User: The target is a bacterial HepT-like domain-containing protein.

Target sequence: MNGRYLTLAGRIRRDLKDLETVVQRSQDIWKQYETSQNDQFLDAVALNLHSFYTGIERILESIAEISDGYQPTGKSWHRELLLQLASEVSGIRPPVLSDSLLKALDQYRGFRHVVRNIYTFRLEANQISPLIDQLSTTYQNCQIELLQFADFLEETGTST

Starting minibinder sequence: MSGMTREEKIKLLLSLLFAKWGEGFAKGFAKHNFTDEAIDDIIEDLSENEELLAKALEIEKEHY

Expert: All structures and binding effects discussed here are computed, not measured.

User: Would p.Asn49Asp be a step backward for this binder?

Expert: No, it is predicted to be a large step forward, and it becomes the baseline. In a binder loop, Asn49 has no steady contact with the target, while Asp49 lies near the target's Asp106. Two negative charges should repel, so this pairing does not explain the gain.

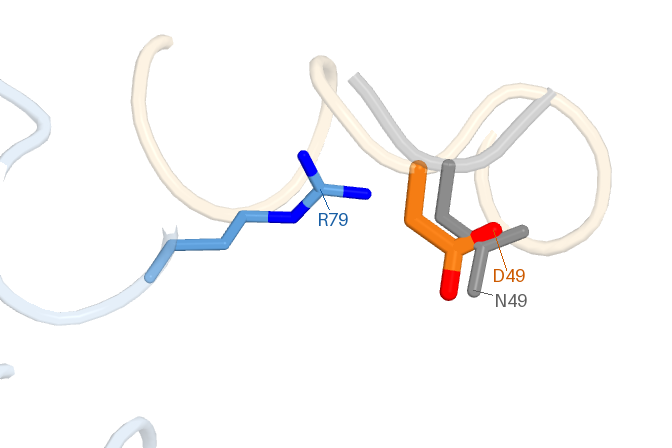
The p.Asn49Asp site with target Arg79, showing the old side chain in gray, the new one in orange and the target in blue. Here and below, any dashes link polar atoms that lie close in one sampled model; a bond that most other predictions lack is treated as absent in the text.

User: Does p.Phe29Tyr with p.Asp49Ala weaken the interaction?

Expert: Yes, the predicted interaction is far weaker. In the binder's second helix, Phe29 rests against target Val114, Ile118 and Gln127, but the variant cannot be placed reliably. A hydroxyl may suit that largely nonpolar patch poorly, though its effect cannot be separated from the loss of Asp49.

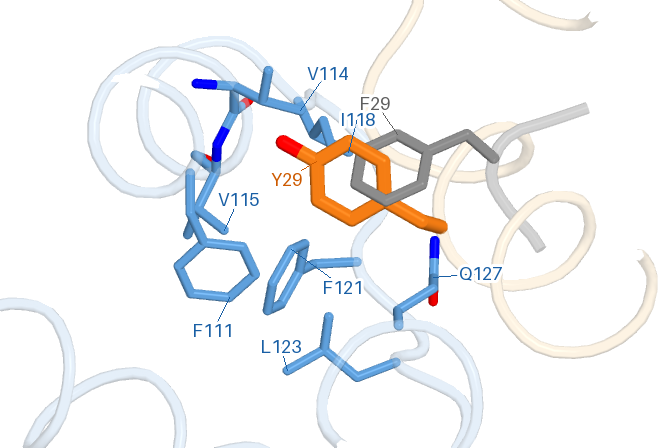
The p.Phe29Tyr mutation laid onto the baseline pose, near target Val114, Ile118 and Gln127.

User: Should I prioritize p.Glu48Arg when choosing which binders to make?

Expert: There is no particular reason to; predicted binding is about the same, so the baseline stays. In the binder's third helix, Glu48 hydrogen-bonds to target Ser76 and lies against target Arg79. Arginine touches both and makes a backbone hydrogen bond to the latter, suggesting that either charge is acceptable here.

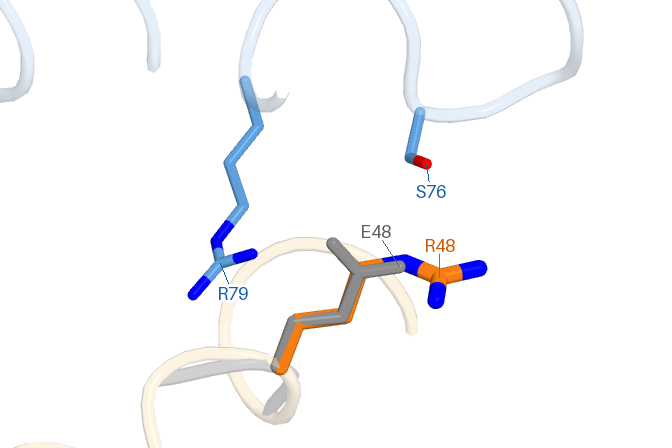
The p.Glu48Arg site beside target Ser76 and Arg79.

User: Would p.Asp45Leu with p.Glu48Asp be a step backward?

Expert: Yes, modelled binding worsens greatly. In the third helix, leucine keeps Asp45's contact with target His113 but cannot form its salt bridge to target Arg109. The shorter Asp48 still bonds to target Ser76 but no longer rests against target Arg79. The lost bridge is a plausible cause, although either mutation could contribute.

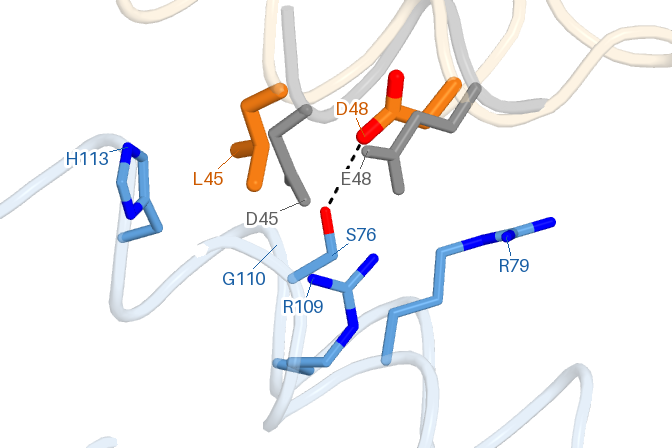
The p.Asp45Leu and p.Glu48Asp sites with target Ser76, Arg79, Arg109 and His113.

User: Does p.Asp49Arg weaken the interaction?

Expert: Yes, it is predicted to weaken it severely. A positive residue might seem a better neighbor for target Asp106 than aspartate is, yet no dependable bound arrangement emerges. Repulsion from nearby target Arg79 is one possibility, but there are no reliable contacts to confirm it.

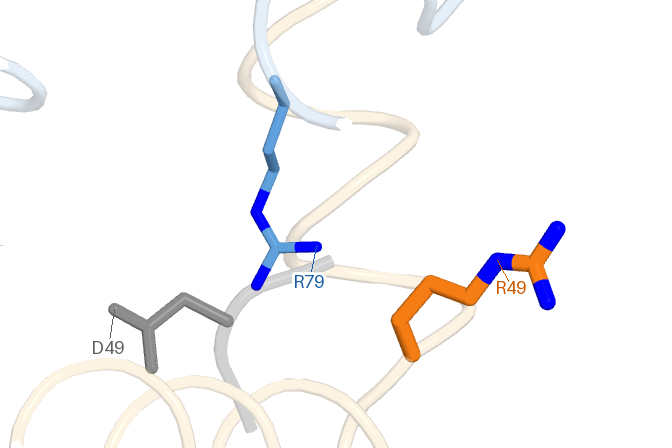
The p.Asp49Arg mutation superimposed on the baseline pose, with target Arg79.

User: Should I prioritize p.Gly24Asp?

Expert: Yes, predicted binding rises, and Asp24 joins Asp49 in the baseline. Gly24, in the second helix, only grazes target Asn126, whereas aspartate has a side chain to set against it. That contact, or a steadier helix without flexible glycine, may explain the gain, even though binder Lys31 loses its packing against target Glu124.

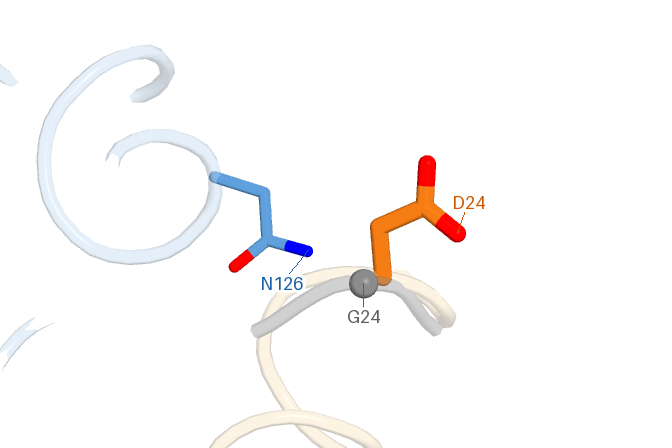
The p.Gly24Asp site next to target Asn126.

User: Would p.Asp45Glu set the binder back?

Expert: Yes, by a long way in the predictions. Glutamate preserves both the salt bridge to target Arg109 and the contact with target His113. However, binder Asp41 loses its salt bridge to target Lys75, and binder Glu44 stops leaning on that lysine. The extra methylene may shift how the third helix sits.

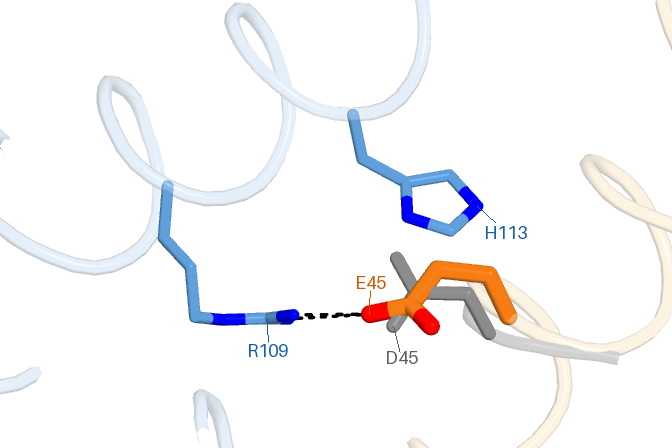
The p.Asp45Glu site with target Arg109 and His113.

User: Does p.Phe25Tyr loosen the binder's hold on the target?

Expert: Yes, the computed hold is much weaker. Phe25, in the second helix, nestles against target Phe111 and Gln127, while the tyrosine variant has no trustworthy placement. Only a hydroxyl is added, so the site may lack room for it or a partner to satisfy it.

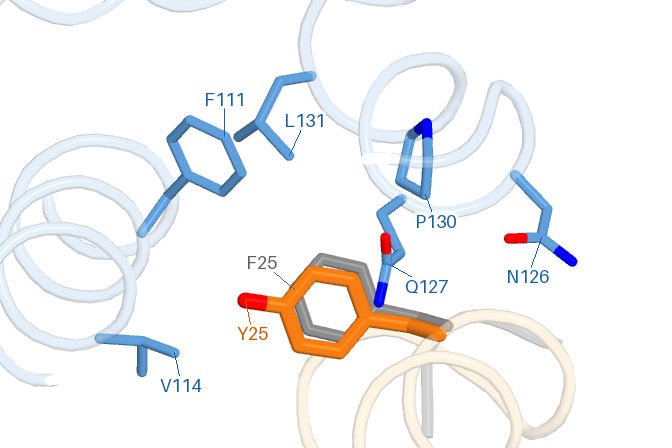
The p.Phe25Tyr mutation overlaid on the baseline pose, among target Phe111, Gln127, Pro130 and Leu131.

User: Should I put p.Trp21Tyr with p.Phe25Leu high on my list?

Expert: No, move it down; expected binding falls steeply. Trp21, in the first helix, hydrogen-bonds to target Gln107 and covers target Gly110, Phe111 and Val114. Tyrosine bonds to the target backbone and reaches target Leu131, but gives up Gly110 and Val114. Leu25 retains phenylalanine's partners and adds target Pro130. The smaller side chains may fill this surface less well, though their effects are not separated.

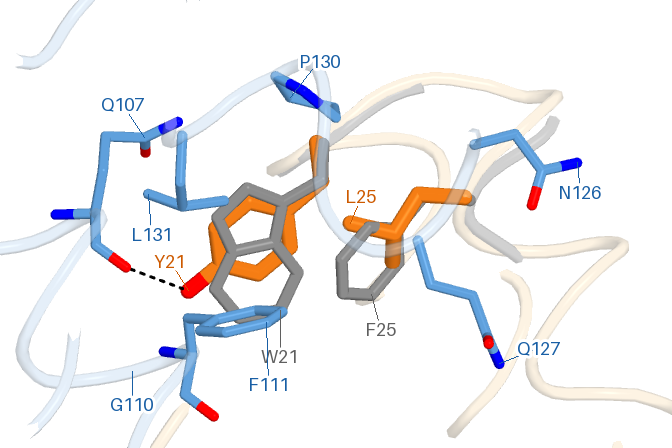
The p.Trp21Tyr and p.Phe25Leu sites with target Gln107, Phe111, Gln127, Pro130 and Leu131.

User: Would p.Asp45Gln be a step backward?

Expert: Yes, a large one is predicted. Glutamine still touches target His113, but offers target Arg109 a neutral hydrogen bond in place of a salt bridge. Taken with the glutamate variant, this suggests that the position needs aspartate's short reach, and probably its charge too.

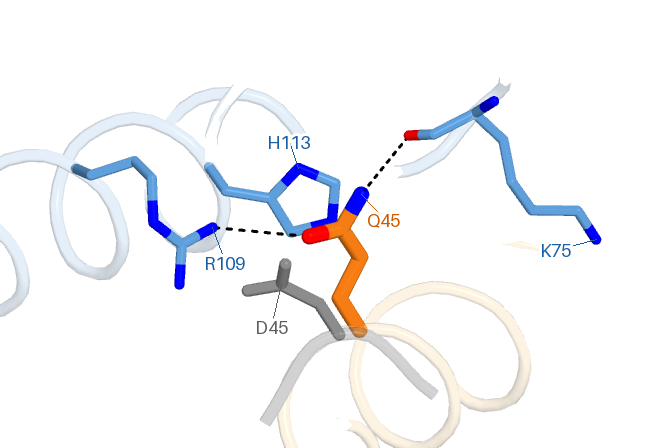
The p.Asp45Gln site with target Lys75, Arg109 and His113.

User: Does p.Ala38Leu weaken the interaction?

Expert: Yes, the modelled interaction weakens. Either residue in this third-helix position touches target Asn117. With leucine, however, binder Asp41 and Ile42 lose contacts with that asparagine, and binder Phe34 parts from target Ile118. The added bulk probably holds its neighbors away from the target.

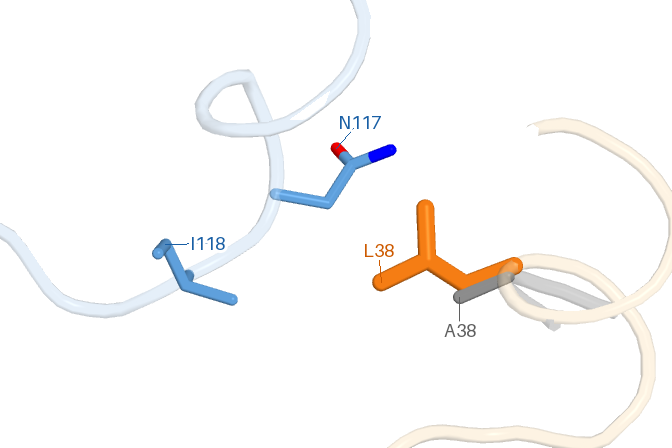
The p.Ala38Leu site beside target Asn117 and Ile118.

User: Should I prioritize p.Asp24Thr with p.His32Arg?

Expert: No, deprioritize it; predicted binding drops sharply. Thr24 hardly reaches target Asn126, where aspartate makes close contact. In the binder loop, His32 bonds to the backbone of target Thr120 and touches target Arg122. Arginine instead bonds to the latter's backbone and forms a salt bridge with target Glu124. That bridge does not rescue the pair, and the blame cannot be divided.

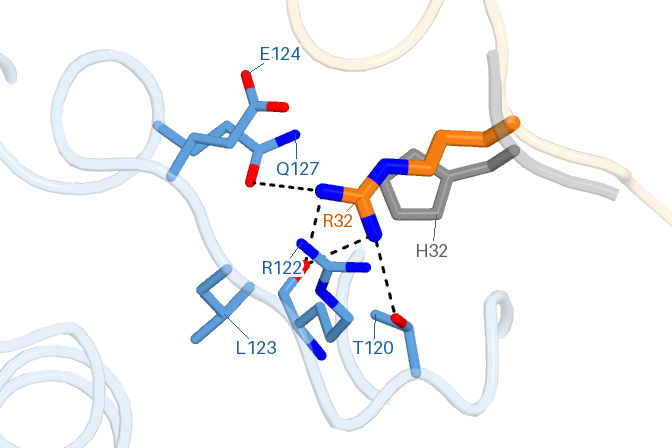
The p.His32Arg site with target Thr120, Arg122 and Glu124.

User: Would p.Lys20Met with p.Phe29Met be a step backward?

Expert: No, it is a predicted step forward, and both mutations enter the baseline. In the first helix, Met20 trades lysine's salt bridge with target Asp106 for packing against it, and keeps the contacts with target Gln107. Met29 meets target Val114, Ile118 and Gln127, as phenylalanine does, while binder Trp21 gains target Leu131. Flexible methionines may let the interface settle more closely, but neither can be credited alone.

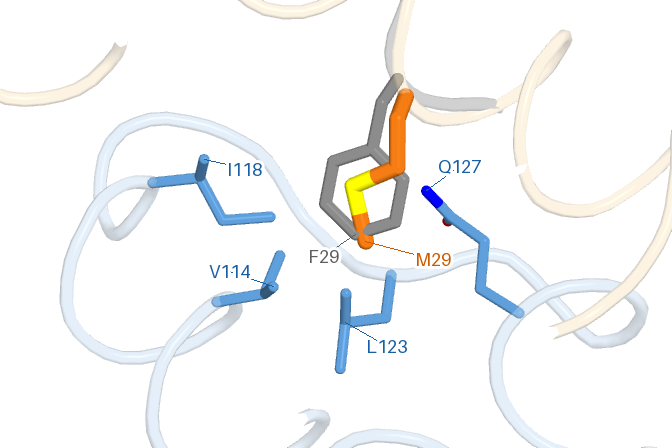
The p.Phe29Met site among target Val114, Ile118, Leu123 and Gln127.

User: Does p.Asp24Asn with p.Asp49Glu weaken the interaction?

Expert: Yes, it is predicted to weaken. Asn24 stays against target Asn126 and adds a backbone hydrogen bond, while Glu49, like aspartate, sits near target Asp106. One mutation removes a charge and the other lengthens an acidic side chain, but the contacts do not account for the decline.

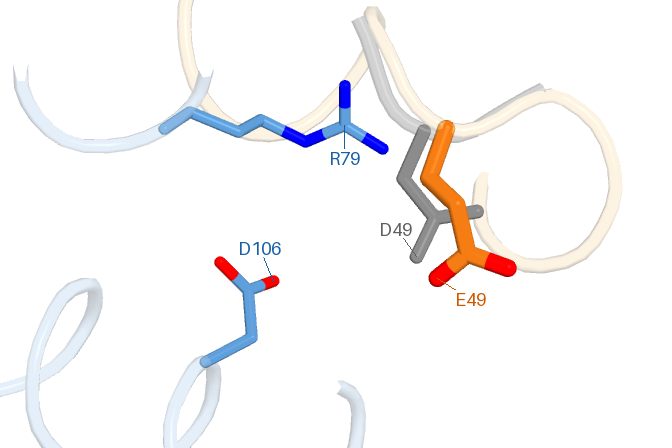
The p.Asp49Glu site with target Arg79 and Asp106.

User: Does p.Asp49Asn deserve priority?

Expert: Not particularly; computed binding is essentially unchanged, and the baseline keeps Asp49. Asparagine removes the like-charge pairing with target Asp106 and only brushes that residue and target Arg79. This reverses a mutation with a large predicted benefit in the starting design, so aspartate's advantage seems to depend on the rest of the binder.

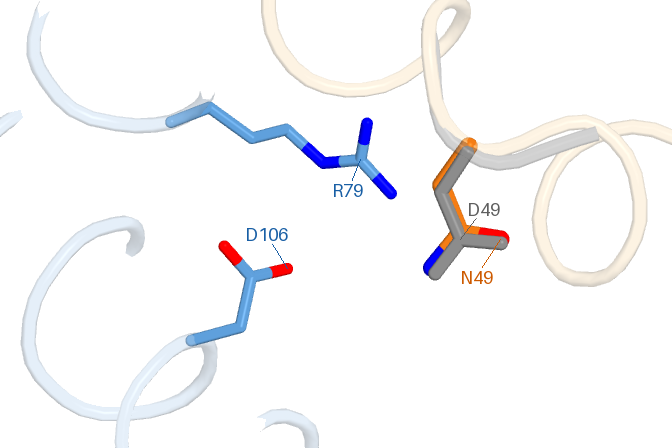
The p.Asp49Asn site near target Arg79 and Asp106.

User: Would p.Asp45Ala with p.Glu48Leu set the binder back?

Expert: Yes, predicted binding is far worse. Ala45 still touches target His113, but has only a backbone hydrogen bond to target Arg109 instead of the salt bridge. Leu48 exchanges glutamate's hydrogen bond to target Ser76 for packing against it and target Arg79. The single mutations at 45 make the loss of aspartate the likelier cause, without clearing leucine.

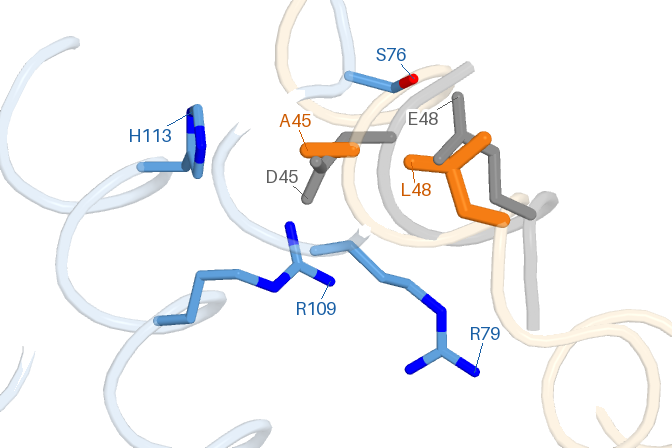
The p.Asp45Ala and p.Glu48Leu sites with target Ser76, Arg79, Arg109 and His113.

User: Does p.Met20Arg weaken the interaction?

Expert: Yes, the modelled interaction is much weaker. Where methionine simply lies against target Asp106 and Gln107, arginine forms a salt bridge with Asp106 but also brings positive charge near target Arg109. Binder Trp21 loses its bond to the backbone of target Gln107 and its contact with target Leu131. Repulsion and a disturbed tryptophan may outweigh the bridge.

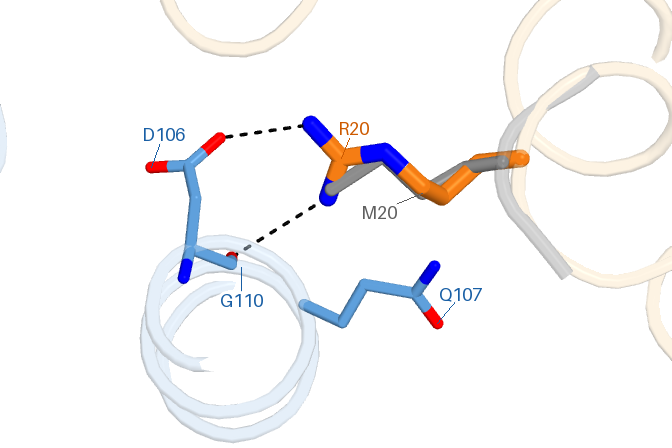
The p.Met20Arg site with target Asp106, Gln107 and Gly110.

User: Should I prioritize p.Trp21Tyr with p.Asp49Gly?

Expert: No, expected binding falls, so the baseline stands. Tyr21 keeps contact with target Gln107, Phe111 and Leu131, but lacks tryptophan's reach to target Gly110, Val114 and Pro130. Gly49 removes the charge near target Asp106 and scarcely meets target Arg79. Reduced aromatic coverage would fit both variants containing Tyr21, although neither isolates it.

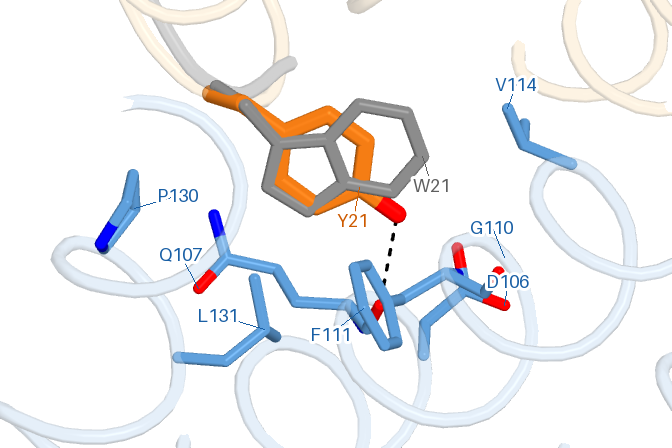
The p.Trp21Tyr site among target Gln107, Gly110, Phe111, Val114, Pro130 and Leu131.

User: Which design is best overall?

Expert: It is the baseline carrying p.Lys20Met, p.Gly24Asp, p.Phe29Met and p.Asn49Asp. It is predicted to bind far better than the start, and its interface is modelled with confidence.

Final sequence: MSGMTREEKIKLLLSLLFAMWGEDFAKGMAKHNFTDEAIDDIIEDLSEDEELLAKALEIEKEHY

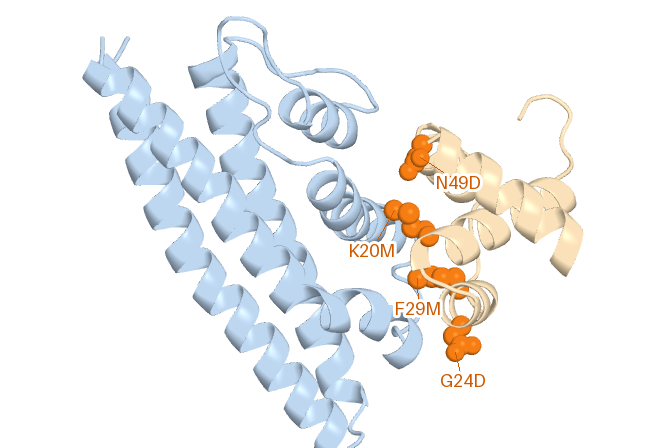
The whole final complex, with the target pale blue, the binder pale orange and the side chains that differ from the start as orange spheres.

User: What does this target want from a binder?

Expert: The predictions favor a nonpolar core of binder Trp21, Phe25 and Met29 over target Phe111, Val114 and Ile118, with the tryptophan also hydrogen-bonding to target Gln107. Methionines at 20 and 29 are favored as a pair. Beside this core, they favor Asp45 bridging to target Arg109, where even glutamate is a poor substitute. They also prefer aspartate to glycine at 24, against target Asn126, and small alanine to leucine at 38, against target Asn117. Binder position 48 accepts glutamate or arginine, and 49 suits aspartate, with asparagine comparable once the other retained mutations are present.

The predictions argue against replacing Asp45, adding bulk at 38, or placing arginine at 20 or 49. They also disfavor tyrosine at 25 and, on the weaker evidence of paired mutations, at 21 and 29. A new salt bridge is not enough reason to keep a mutation, since nearby charges and the fit of neighboring residues appear to matter as well.